# Design review: a minibinder for bacterial spermidine acetyltransferase

Target, spermidine acetyltransferase: MVTLIDINKDNWEICAELSVSDVQAQFIASNLYSIAEVQFLPSFKLKGISYNNELAGMVMYGIDPDDGNYWIYRFMIDVFFQGKGIGKQAMALVIDDIKANNHQHIPLLIVGYHQDNKLAHYFYQRSGFNFQRVADWGENIAQLQLV

Starting binder: MTNQERIMEIVGRVMEEMKDDENAMSEEELLSILFGDPPDDFDKEDINDLISILKKEDEPKDRTLIRFLELMR

All structures and outcomes below were predicted by a structural model, and none was verified by measurement.

## 1. I53→V

The predicted effect of I53→V on binding was neutral, so the starting design remained the template, the best design so far. In binder helix 3, I53 rested against target Y122. The shorter valine kept no steady contact, suggesting that this packing contributed little.

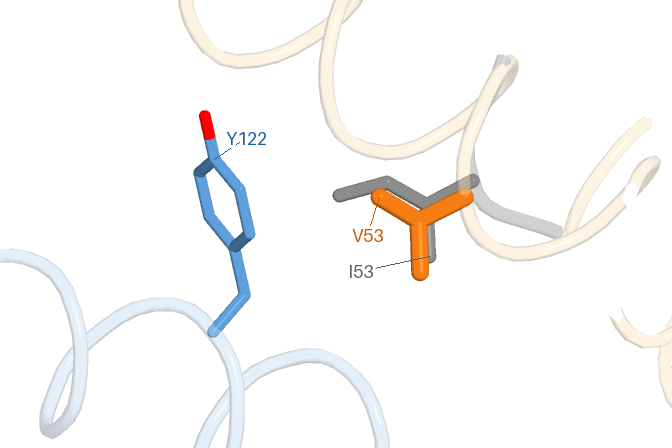
I53→V beside target Y122, with the old side chain gray, the new one orange and the target blue. Here and below, any dashes link polar atoms that lie close in one sampled model; the text follows the consensus of the predictions, so the two can differ.

## 2. M8→L

With M8→L, the modelled complex stayed about as stable as before, and the change was not kept. Leucine lost the contact that M8, in helix 1, made with target V23. That contact was probably minor, or offset by small shifts in the binder's central loop.

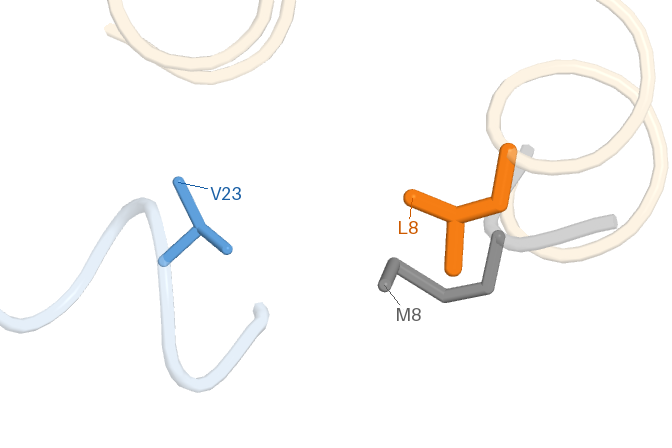
M8→L beside target V23.

## 3. D37→G

The D37→G mutant's predicted engagement with the target intensified, and it became the template. Loop residue D37 had only grazed target Y73 through M76, N117 and A120. Glycine brushed N117 alone, while binder F35 gained packing against target F27. Removing a poorly used charge, or freeing the backbone, may have helped nearby residues settle.

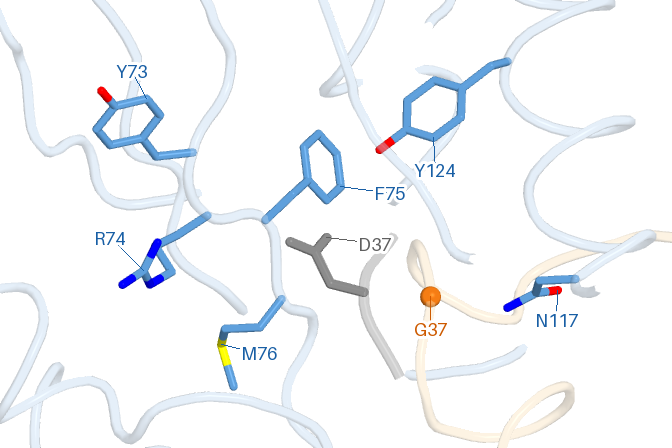
D37→G with target Y73, R74, F75, M76, N117 and Y124.

## 4. E57→K

The computed effect of E57→K on binding was detrimental, and the template stood. In helix 3, E57 formed a salt bridge with target K118, whereas lysine found no lasting partner. Replacing an attraction with two like charges probably caused the decline.

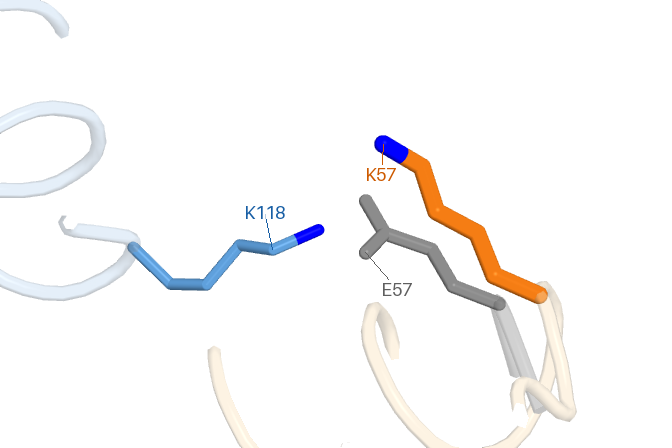
E57→K beside target K118.

## 5. P39→N/L50→N

Owing to P39→N/L50→N, the modelled complex strengthened, and both changes entered the template. Loop residue 39 moved from target F75, M76, I77 and G87 to L119. In helix 3, N50 gave up leucine's contact with target L119, stayed against Y122 and hydrogen-bonded to R126.

Binder D46 also gained a salt bridge to target K88, and binder L54 and E57 reached target Y122, although binder F42 lost its packing. The new polar contacts may have outweighed the losses, but neither change was tested alone.

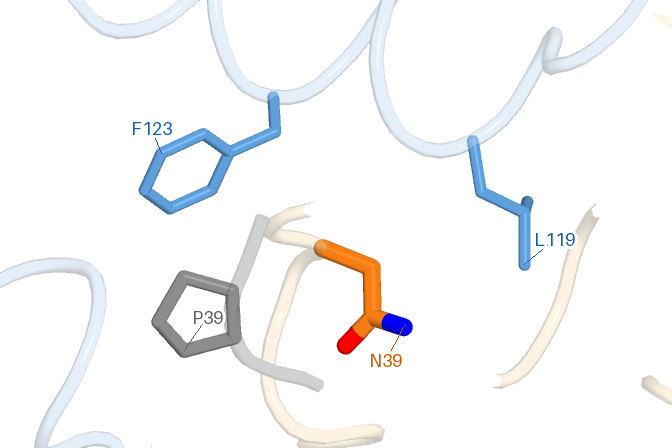
P39→N with target L119 and F123, the old binder laid onto the new pose.

## 6. L34→D

The L34→D mutant's predicted engagement faded sharply, and it was set aside. L34, in helix 2, had only skimmed target L119. Aspartate lay lightly against target Q24 and N117, and binder I33 lost its packing on N117. These small shifts hardly explained so large a drop; leucine may have supported the binder's own fold.

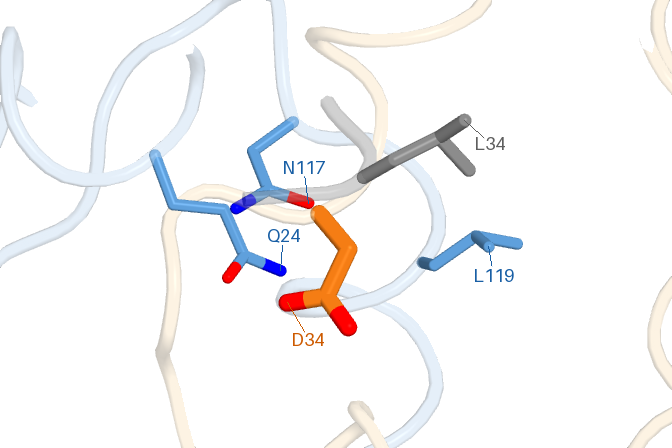
L34→D with target Q24, N117 and L119.

## 7. P38→Q/D43→Q

The predicted effect of P38→Q/D43→Q on binding was severely detrimental, and neither change was kept. In the template's loop, P38 nestled against target F75, F123 and Y124, and D43 paired with target K88. The mutant could not be placed reliably. Losing proline's rigid, nonpolar ring, the salt bridge or both could have been responsible.

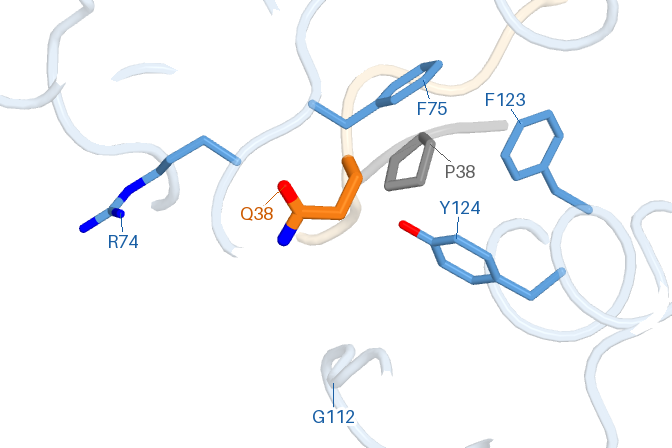
P38→Q with target R74, F75, G112, F123 and Y124.

## 8. D49→P/E57→R

Owing to D49→P/E57→R, the modelled complex weakened greatly, leaving the template unchanged. D49 had scarcely reached target R126, but E57 had bonded to target K118 and Y122. The mutant's position was uncertain. Proline may have disrupted helix 3 and arginine may have repelled K118, but their effects could not be separated.

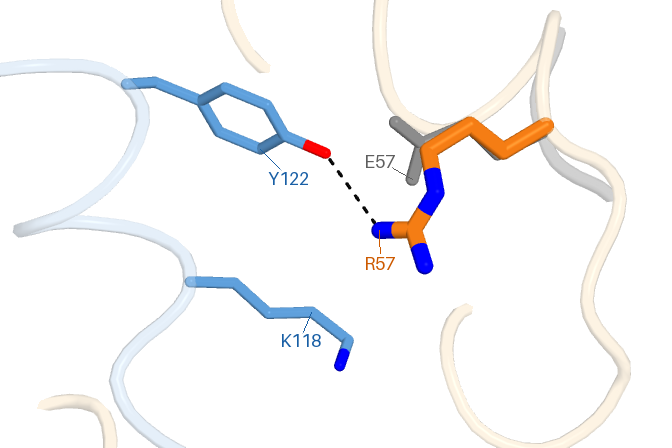
E57→R with target K118 and Y122.

## 9. Q4→K/L54→I

The Q4→K/L54→I mutant's expected engagement fell steeply, and it was dropped. Q4, in helix 1, had hydrogen-bonded to target S21 and lain against V79, while L54, in helix 3, met target Y122. No dependable arrangement emerged for the mutant. Lysine cannot accept hydrogen bonds as glutamine does, and β-branched isoleucine suits helices less than leucine, so either could have contributed.

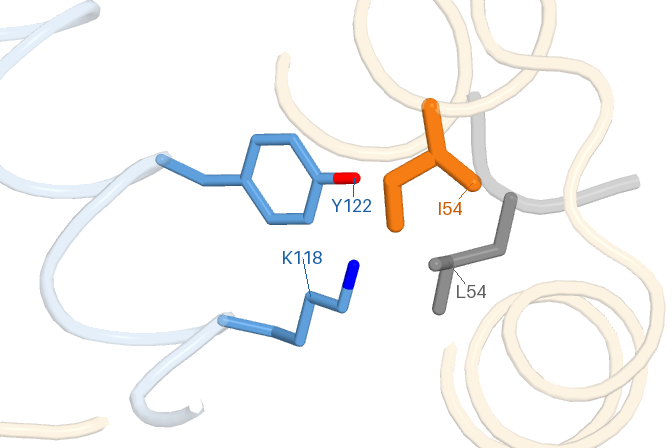
L54→I with target K118 and Y122.

## 10. N3→Q/S32→K

The predicted effect of N3→Q/S32→K on binding was strongly favorable, and this mutant became the template. In helix 2, K32 kept serine's contact with target F27 and added packing and a hydrogen bond with H114, plausibly through its longer reach. In helix 1, Q3 touched target Q82 more lightly than N3 had, while neighboring Q4 gained hydrogen bonds to target Q24 and Q82 and packed against the latter. The benefit could have come from either site or both.

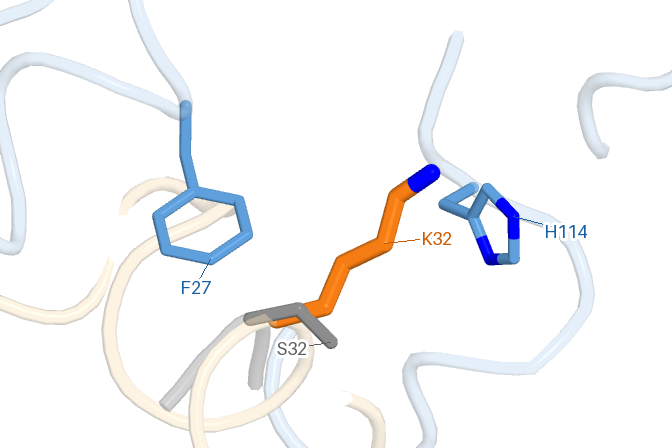
S32→K with target F27 and H114.

## 11. D41→N

Owing to D41→N, the computed complex weakened markedly, so aspartate stayed. Both residues lay against target G83 and G85, and the contacts did not explain the loss. One possibility was that the backbone NH groups of this glycine-rich target loop favored a negative charge over a neutral amide.

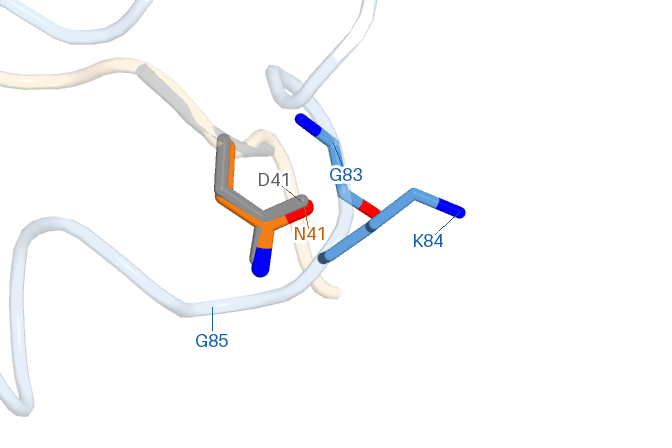
D41→N with target G83, K84 and G85.

## 12. I33→F/L34→Q

The I33→F/L34→Q mutant's predicted engagement faded badly, and the template was retained. I33 had packed against target N117 and L119, with a backbone hydrogen bond to N117. Phenylalanine met D116 and N117 but lost that bond and the L119 packing. Q34, like leucine, only brushed L119, and binder Q4 and L31 also lost contacts. Extra bulk at 33 or polarity at 34 may have unseated helix 2.

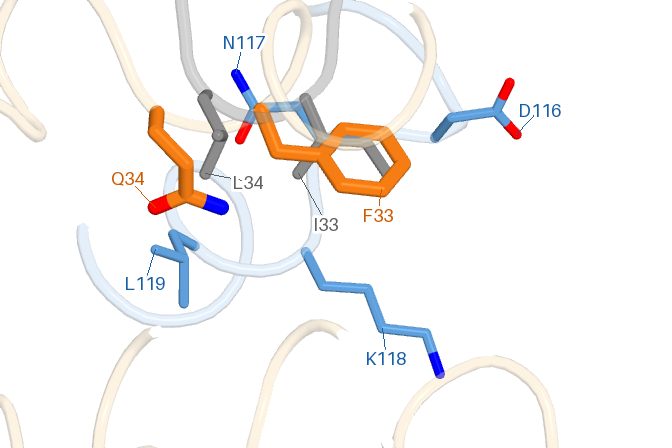
I33→F/L34→Q with target D116, N117, K118 and L119.

## 13. L34→A/E59→L

The modelled effect of L34→A/E59→L on binding was highly detrimental, and both changes were discarded. Alanine lost the faint contact with target L119, and leucine at loop position 59 removed a salt bridge to target K118. Farther away, binder Q4 lost hydrogen bonds to target S21 and Q24. The result fitted a need for leucine at 34, though the lost charge could also have explained it.

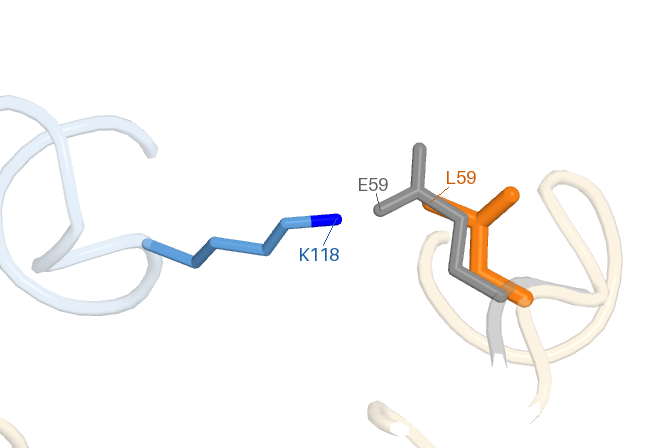
E59→L beside target K118.

## 14. D40→N

Owing to D40→N, the predicted complex became much weaker, and the template held. Asparagine preserved this loop position's contacts with target I77 and G83 and added Q82, but lost the hydrogen bond to the backbone of G87. Binder Q4 also let go of target Q24 and Q82. G87 lay near the start of a helix, where free NH groups probably suited a carboxylate better.

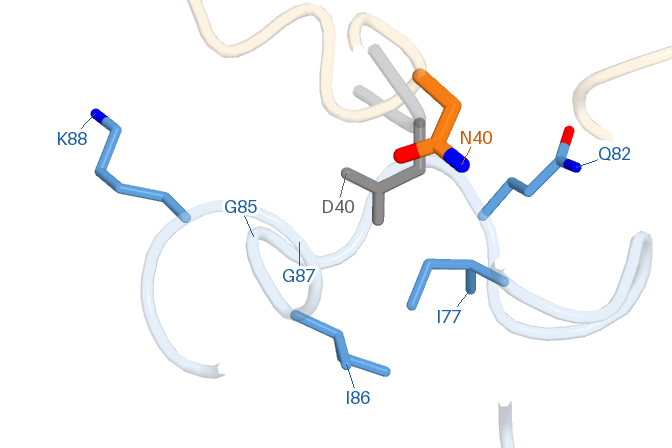
D40→N with target I77, Q82, G85, I86, G87 and K88.

## 15. Q4→E/L54→I

The Q4→E/L54→I mutant's computed engagement dropped sharply, and it was not carried forward. Q4 had hydrogen-bonded to target S21, Q24 and Q82, and L54 had rested on target Y122. The mutant had no trustworthy placement. Glutamate lacks glutamine's side-chain hydrogen-bond donor, but L54→I was also present in mutant 9 and could have accounted for both losses.

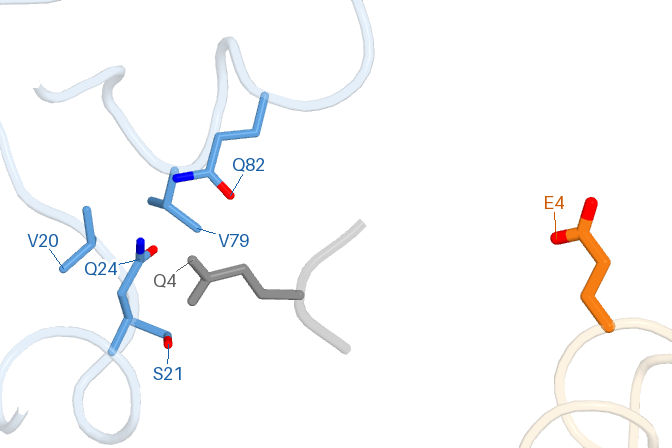
Q4→E with target V20, S21, Q24, V79 and Q82, the mutant laid onto the template's pose.

## 16. K32→R

The expected effect of K32→R on binding was neutral, so lysine remained. Arginine kept the packing against target F27 and H114, while the hydrogen bond to H114 gave way to a backbone bond with N117. Either long, basic side chain appeared to fit.

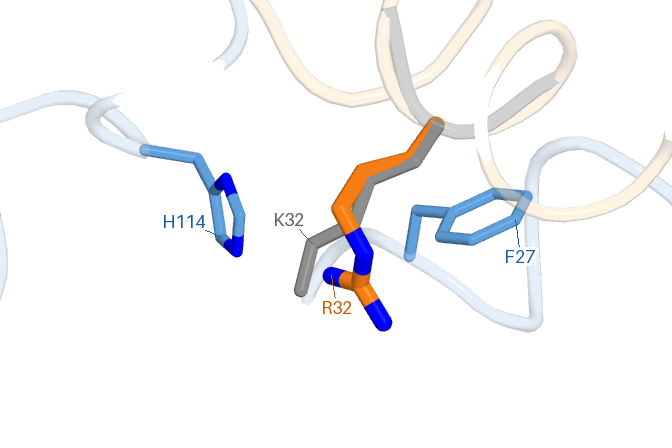
K32→R with target F27 and H114.

## 17. E57→P

Owing to E57→P, the modelled complex weakened drastically, and the change was rejected. Proline removed the carboxylate that had bonded to target K118 and Y122, and the binder's position became uncertain. As in mutants 4 and 8, losing the acid probably mattered, and proline may also have distorted helix 3.

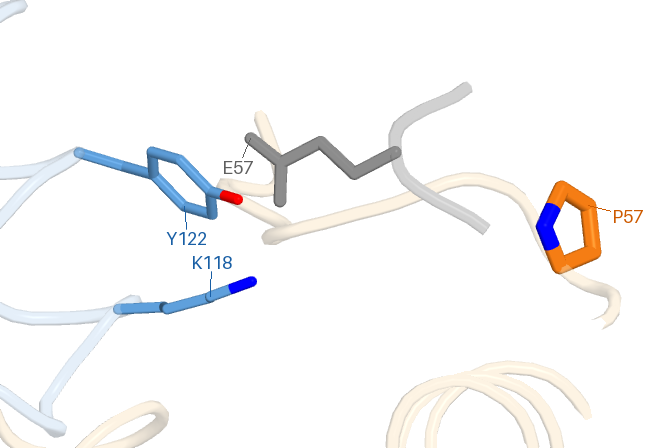
E57→P with target K118 and Y122, the mutant laid onto the template's pose.

## The final design and what the target favored

The best design was mutant 10, carrying N3→Q/S32→K/D37→G/P39→N/L50→N. It was predicted to bind far better than the start, with a confidently modelled interface.

Final binder: MTQQERIMEIVGRVMEEMKDDENAMSEEELLKILFGGPNDDFDKEDINDNISILKKEDEPKDRTLIRFLELMR

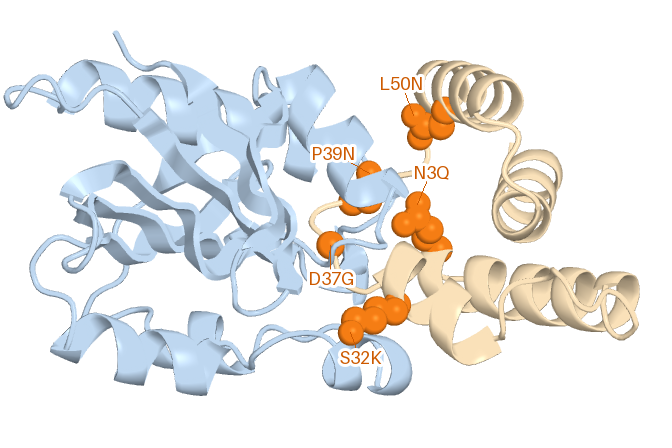
The final complex, with the target pale blue, the binder pale orange and side chains differing from the start as orange spheres.

The predictions favored nonpolar binder side chains on three target patches: L31 and F35 against V23 and F27, I33 against L119, and P38 against F75, F123 and Y124. Around these, they favored aspartates at binder positions 40 and 41, facing target G83 through G87, and glutamate at 57, facing target K118 and Y122. Binder D46, E59 and D62 supplied further salt bridges.

The better models also had glycine at binder position 37, asparagines at 39 and 50, glutamines at 3 and 4, and lysine or arginine at 32, although the support for most of these came from paired changes. Binder positions 8 and 53 tolerated conservative replacements.

The predictions argued against neutralizing D40 or D41, placing a positive charge at 57, or putting proline in helix 3. Both mutants with isoleucine at 54 fared far worse, as did every mutant that replaced binder L34, despite its slight contact with the target.